Q: The target is a DUF664 domain-containing protein from Armatimonadota, possibly just one domain of it. How does the starting minibinder sit on it?

Target: MEKINALVAAWDEGHWEFTLVFEGLSDEDLWKRPHPKLLSVGELAGHIAYHEASMAPGGTFDSPLVDKRFNYYDDHADHPVHLPMTVAQTLEEVKKVHEAAKAGIASVQDFDQLVPWRSDWTWGACLQYKVFHTAYHCGQAYSVRHLLGHTTTDN

Starting binder: SEFTKEEKLKTLLAAFQFQKKAANLAAEGDDFAYKEMKKMFGKDLKNYKEIFGDTEEIKELEEAFRELFS

Predicted starting complex, target first:
Amino acid sequence: MEKINALVAAWDEGHWEFTLVFEGLSDEDLWKRPHPKLLSVGELAGHIAYHEASMAPGGTFDSPLVDKRFNYYDDHADHPVHLPMTVAQTLEEVKKVHEAAKAGIASVQDFDQLVPWRSDWTWGACLQYKVFHTAYHCGQAYSVRHLLGHTTTDN
Amino acid sequence: SEFTKEEKLKTLLAAFQFQKKAANLAAEGDDFAYKEMKKMFGKDLKNYKEIFGDTEEIKELEEAFRELFS
Repeated sequence: MEKINALVAAWDEGHWEFTLVFEGLSDEDLWKRPHPKLLSVGELAGHIAYHEASMAPGGTFDSPLVDKRFNYYDDHADHPVHLPMTVAQTLEEVKKVHEAAKAGIASVQDFDQLVPWRSDWTWGACLQYKVFHTAYHCGQAYSVRHLLGHTTTDN
Repeated sequence: SEFTKEEKLKTLLAAFQFQKKAANLAAEGDDFAYKEMKKMFGKDLKNYKEIFGDTEEIKELEEAFRELFS
């Protein structure tokens, strides 16, 4: 449990850092790709949320961000996604999906058990991957916002 | 639209800072996470090199990649 608590804390910190990406963005810039080979902040938000939703109670969460187009295993680079959502609406959904995923993690009794949606992951391995996944895509999002001319205090 | 030198540098530093933090946290004893990090960093380096060219900043990121994923 000490390792799991540390992983949850690291995952939460990555999530918090990602929420700061939204500061100062316009609704237009949220869905703007600064280059065809890069994603928008909104697309990165969808990608993080889509992959967190598997950990929620029931294995999904009702949100516009829980959308298969954000999976990116199918190479969505040529298929931009632009949801009709403001910065405020998108940030709210990011937080809702993350809290649902946290509730699912809090209900796990044995982190050595396999997750229900894959045959090759334990809950512990899944959580450790989410630490990487959130922080990695948060770094991409800060790069994207900087390329659009936005800065933050910390990055 | 062309990117200024300052914008390029901020992009590379932000990406490096958060991706390195993620790599350090997730690589502790998990081969799956290690392999996925190596793959994603490698893809980003390829994309950044195509976007920005083989700049000194890209060379620095390539060296950092080798140090992380030797």

A: Structures and outcomes here are all computed, not measured in a lab. Two binder helices lie against a largely helical site. Binder Ala22, Met37, Met40 and Phe41 cover target Phe132 and Tyr136. Binder Phe32 meets target Trp121 and Tyr129 on one flank, while Ile51 and Phe52 reach target His35, Leu38 and Leu147 on the other.

Q: What happens when the first trial changes binder Ala22 to Leu and Ile51 to Leu?

A: Ala22 rests on target Phe132, and Ile51 on target His35 and Leu38. Computed binding goes down, with no reliable pose. Leucine may crowd position 22 or fit differently at 51; the two effects cannot be separated.

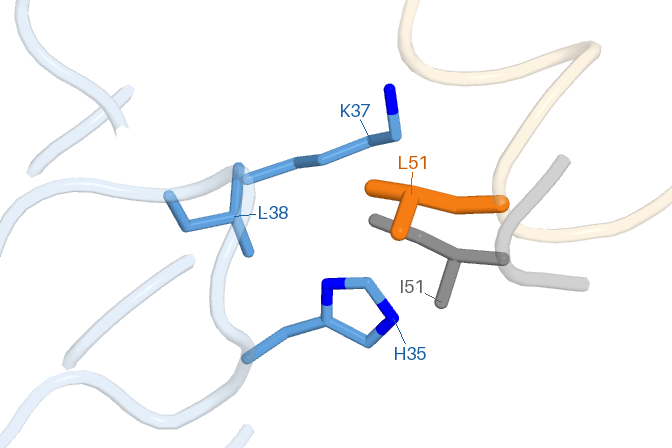
Ile51 to Leu near His35, Lys37 and Leu38, with the old side chain gray, the new one orange and target residues blue. In every panel, a dashed line is a polar contact in that particular model; only those that persist from model to model count as bonds in the text.

Q: What about Met40 to Val with Tyr48 to Ser?

A: Met40 lies across target Phe132 and Tyr136, while Tyr48 grazes target Leu38 and Ser143. The modelled interaction gets weaker and the placement uncertain. Both replacements are shorter and may leave gaps.

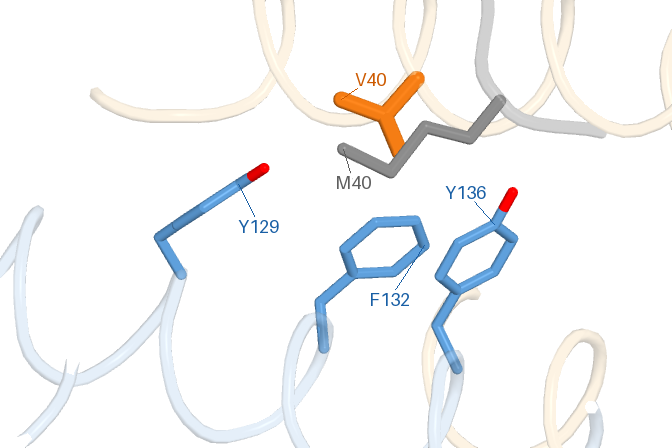
Met40 to Val beside target Tyr129, Phe132 and Tyr136.

Q: And Tyr48 to Asn alone?

A: This replaces the ring that brushes target Leu38 and Ser143. It underperforms in silico, without a convincing pose. The tyrosine probably matters more than its light contact suggests, perhaps by supporting the binder's fold.

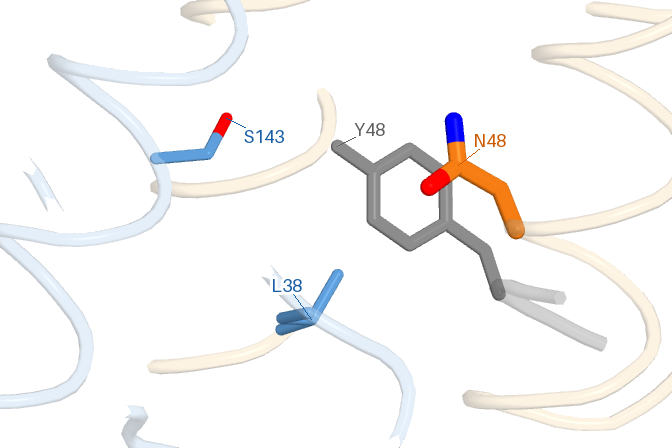
Tyr48 to Asn near target Leu38 and Ser143.

Q: How do Lys10 to Glu and Asp44 to Asn fare?

A: Lys10 has no steady partner, whereas Asp44 hydrogen-bonds to target Tyr136 and Gln140. The pair is predicted to destabilize the complex, and no clear pose emerges. Neutral asparagine may accept those bonds less well, though the charge reversal at 10 could also contribute.

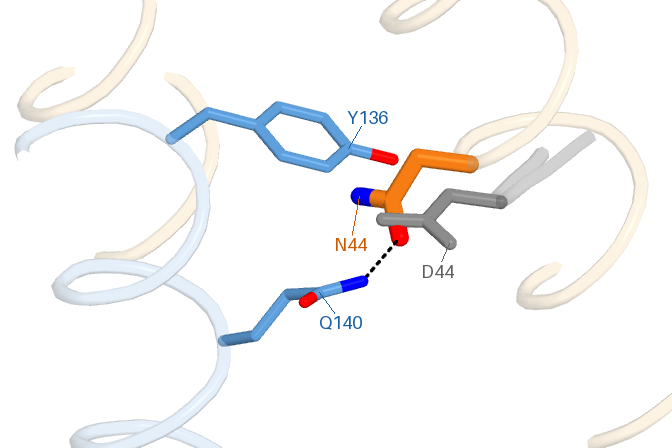
Asp44 to Asn beside target Tyr136 and Gln140.

Q: What do Ala14 to Phe and Glu36 to Asp do?

A: Ala14 makes no lasting contact, and Glu36 leans on target Tyr129. Computed binding is about level, so the starting design stays. Phe14 reaches target Tyr142 and Asn155, and Asp36 still meets Tyr129, but the added contact brings no net gain.

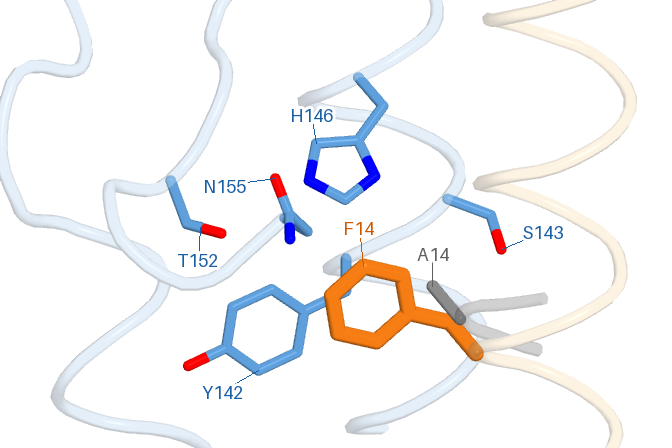
Ala14 to Phe among target Tyr142, Ser143, His146 and Asn155.

Q: Suppose Ile51 changes to Tyr?

A: Ile51 nestles against target His35 and Leu38. The modelled interaction weakens, leaving no trustworthy pose. This spot may suit a compact branched side chain better than a long ring.

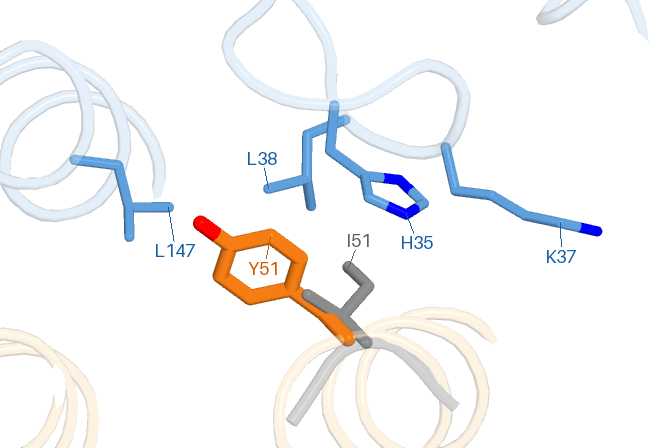
Ile51 to Tyr near target His35, Lys37, Leu38 and Leu147.

Q: And Phe3 to Met?

A: Phe3, in the binder's opening loop, touches target Leu147. The mutation makes little difference in silico and is not kept. Met3 lies on target His146 and Thr151 instead, suggesting that this loop has alternative resting places.

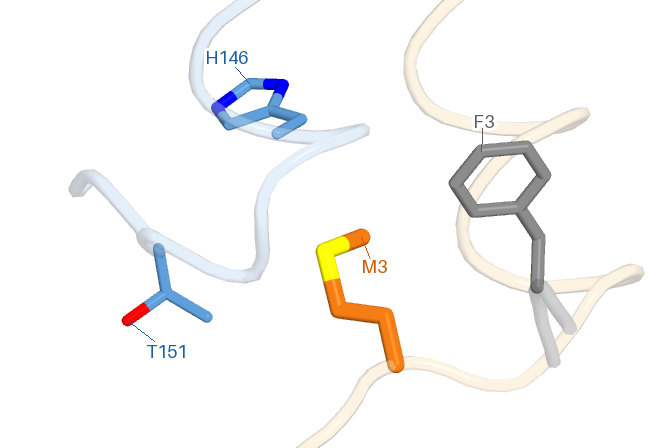
Phe3 to Met near target His146 and Thr151, with the old binder laid onto the new pose.

Q: What comes of Thr11 to Ala?

A: Thr11, in the first helix, contacts target Ser143 and Leu147 and makes a backbone hydrogen bond to Ser143. Computed binding goes up, making this the best design so far. Ala11 keeps those contacts, and binder Phe3 gains target Pro34. Alanine favors helices more than threonine does, which may explain the gain.

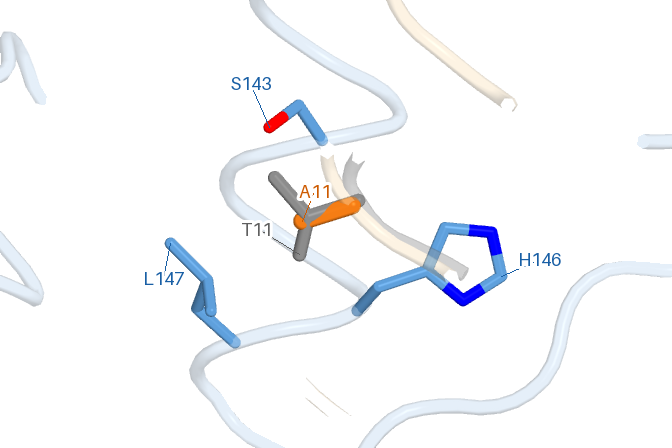
Thr11 to Ala beside target Ser143, His146 and Leu147.

Q: With Ala11 in place, what about Met37 to Phe and Phe52 to Tyr?

A: Met37 touches target Phe132, and Phe52 touches target Leu147. The modelled interaction gets much stronger, and both are carried forward. Phe37 spans Phe132 and Tyr136, while Tyr52 keeps Leu147. The pose shifts: binder Phe3 moves to target His146 and Thr151, and Lys8 hydrogen-bonds to the His146 backbone. Fuller aromatic packing is a plausible cause, but neither mutation is tested alone.

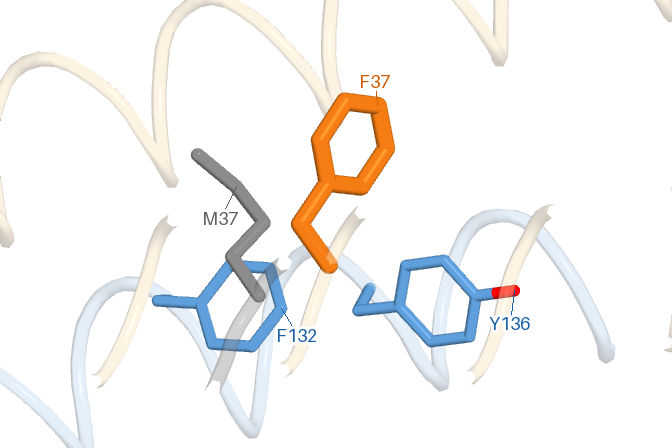
Met37 to Phe against target Phe132 and Tyr136.

Q: How does that design respond to Leu25 to Ile and Glu36 to Gln?

A: Leu25 skims target Gln128 and Val131, and Glu36 rests on target Tyr129. Computed binding drops sharply. Ile25 meets Val131 and Phe132, and Gln36 keeps Tyr129, but binder Phe3 and Lys8 lose target His146. A local change may be unseating the far end of the interface.

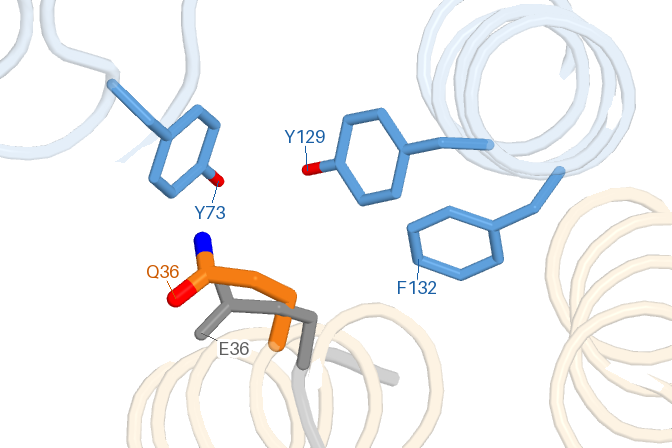
Glu36 to Gln near target Tyr73, Tyr129 and Phe132.

Q: What follows from Glu28 to Met with Phe32 to Ile?

A: The backbone of Glu28 hydrogen-bonds to target Gln128, and Phe32 bridges target Trp121 and Tyr129. The pair underperforms badly in silico. The backbone bond survives, but Ile32 loses Trp121, and binder Ala33 loses Tyr129. Isoleucine may be too short to span both rings.

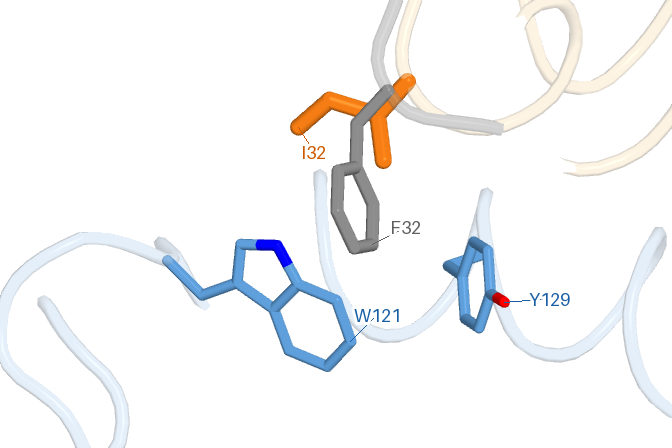
Phe32 to Ile beside target Trp121 and Tyr129.

Q: And Phe18 to His with Tyr48 to Arg?

A: In the best design so far, Phe18 touches target Ala135, and Tyr48 sits on target Leu38 and Ser143. These mutations are predicted to destabilize the complex greatly, with no dependable pose. Every replacement of Tyr48 has accompanied a loss, casting suspicion on the arginine, though His18 could contribute.

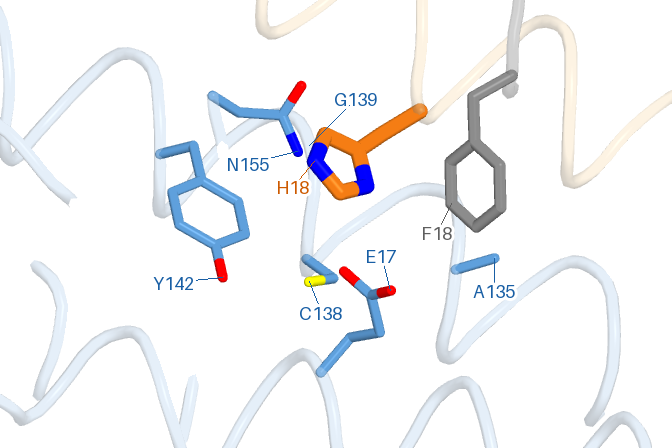
Phe18 to His among target Glu17, Ala135, Cys138, Gly139 and Tyr142.

Q: What about Ala26 to Ile and Phe32 to Arg?

A: Ala26 touches target Gln128 and bonds to it through the backbone; Phe32 lies on target Trp121 and Tyr129. The modelled interaction gets far weaker. Ile26 adds target Val131 and Phe132, and Arg32 keeps Trp121 and hydrogen-bonds to the target's Asp120 backbone. However, positions 32 and 33 both lose Tyr129, and the new contacts apparently cannot compensate.

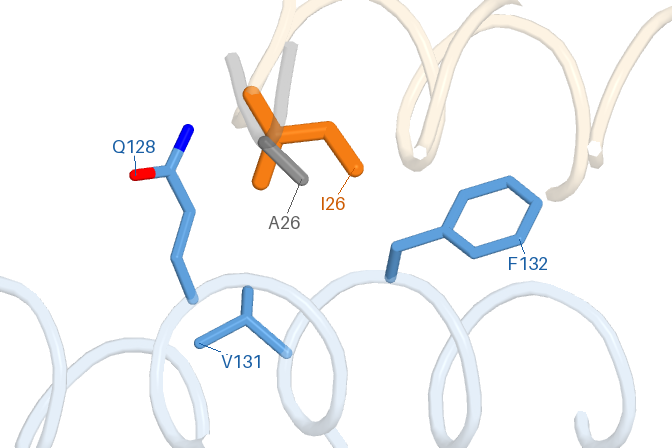
Ala26 to Ile near target Gln128, Val131 and Phe132.

Q: How do Leu12 to Asn and Ala26 to Pro turn out?

A: Leu12 only brushes target Ser143, while Ala26 makes its backbone bond to target Gln128. Computed binding falls steeply, and the pose becomes unreliable. Proline lacks a backbone NH and asparagine is poor at forming helices, so either could disturb the first helix.

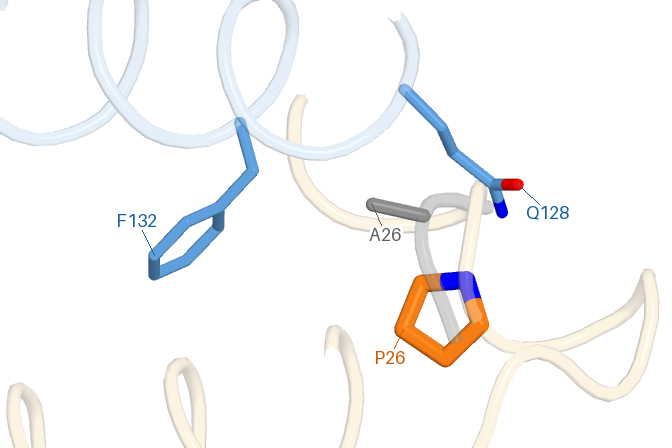
Ala26 to Pro beside target Gln128 and Phe132.

Q: What of Gln19 to Met with Tyr52 to Asn?

A: Gln19 lies against target Tyr136 and hydrogen-bonds to its backbone, and Tyr52 covers target Leu147. This variant underperforms by a wide margin in silico, with no settled pose. Methionine cannot replace the amide's bond, and asparagine offers little nonpolar surface; either loss could matter.

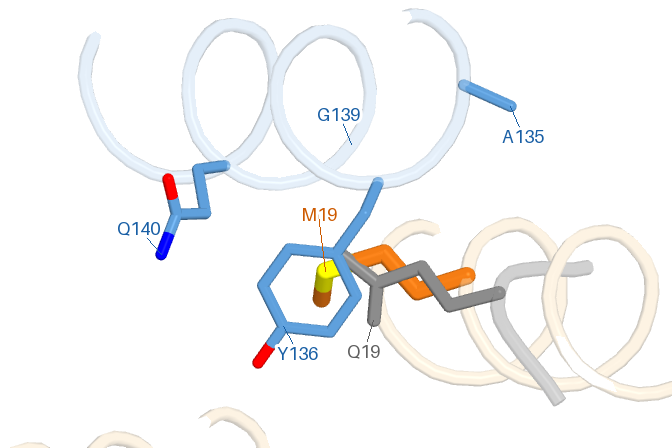
Gln19 to Met near target Ala135, Tyr136, Gly139 and Gln140.

Q: And Lys10 to Gln together with Phe18 to His?

A: Lys10 has no steady target contact, and Phe18 touches target Ala135. The pair is predicted to stabilize the complex and joins the best design so far. Neither new residue holds a steady contact, so the cause is unclear, although binder Asn47 gains target Leu38 and Glu50 hydrogen-bonds to target His35. His18 is tolerated here, which further implicates Arg48 in the earlier loss.

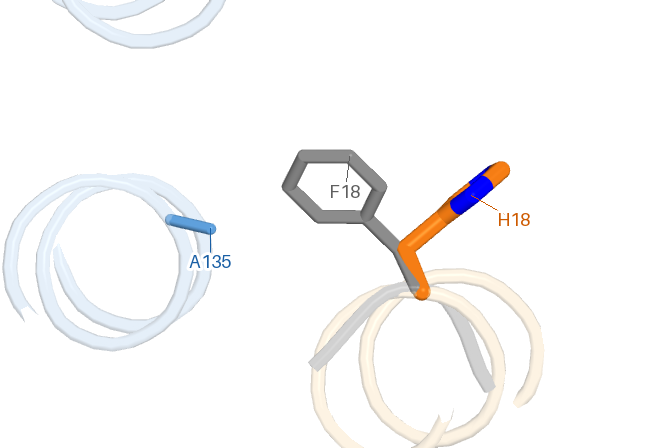
Phe18 to His near target Ala135.

Q: What happens with Leu13 to Lys and Gln17 to Lys?

A: Neither original residue steadily touches the target. The modelled interaction becomes much weaker. Lys13 finds no partner, while Lys17 hydrogen-bonds to target Asn155 and the Asp154 backbone. The pose shifts, and binder Glu2 and Phe3 leave target Gly149, His146 and Thr151. The new bonds may come at the price of a poorer overall fit.

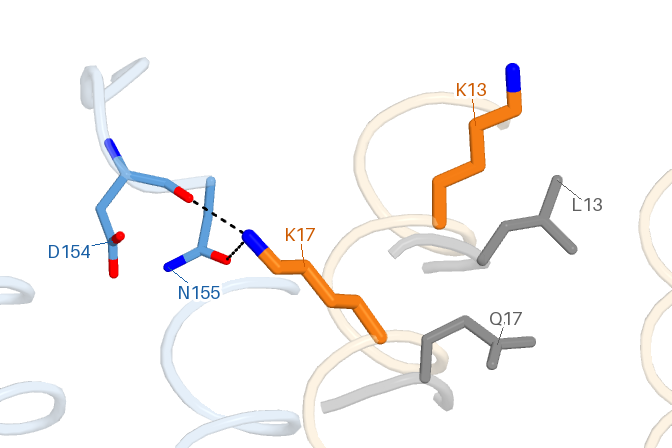
Gln17 to Lys and Leu13 to Lys, with target Asp154 and Asn155 and the old binder laid onto the new pose.

Q: Which design is best overall?

A: The one carrying Lys10 to Gln, Thr11 to Ala, Phe18 to His, Met37 to Phe and Phe52 to Tyr. It far outperforms the start in silico, and its interface is predicted with confidence.

Final binder: SEFTKEEKLQALLAAFQHQKKAANLAAEGDDFAYKEFKKMFGKDLKNYKEIYGDTEEIKELEEAFRELFS

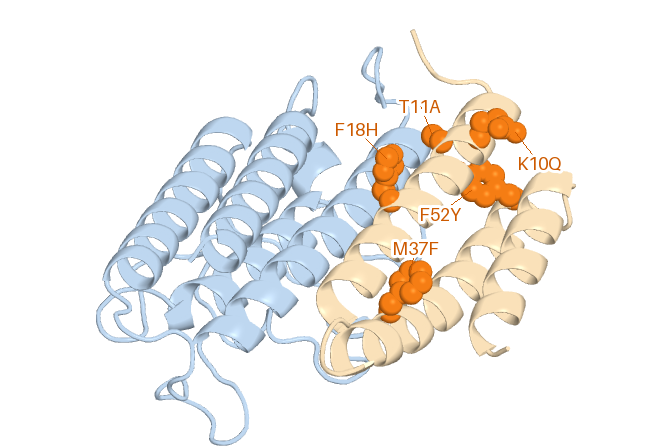
The final complex, with the target pale blue, the binder pale orange and side chains that differ from the start as orange spheres.

Q: So what does this target want from a binder?

A: The predictions favor nonpolar cover over target Phe132 and Tyr136, supplied by binder Phe37, Met40 and Phe41, with small alanines at 22 and 26. Binder Gln19 and Asp44 add hydrogen bonds around target Tyr136 and Gln140. One flank appears to want an aromatic ring at 32, spanning target Trp121 and Tyr129. The other favors Ala11, Tyr48, Ile51 and Tyr52 around target His35, Leu38, Ser143 and Leu147, with binder Phe3 and Lys8 holding target His146.

The clearest things to avoid, from single mutations, are asparagine at 48 and tyrosine at 51. Paired mutations argue less firmly against replacing Phe32, shortening 40 or 52, removing the polar groups at 19 or the charge at 44, and putting proline in the first helix. New contacts deserve caution when they displace existing ones, since several such variants have much lower computed binding.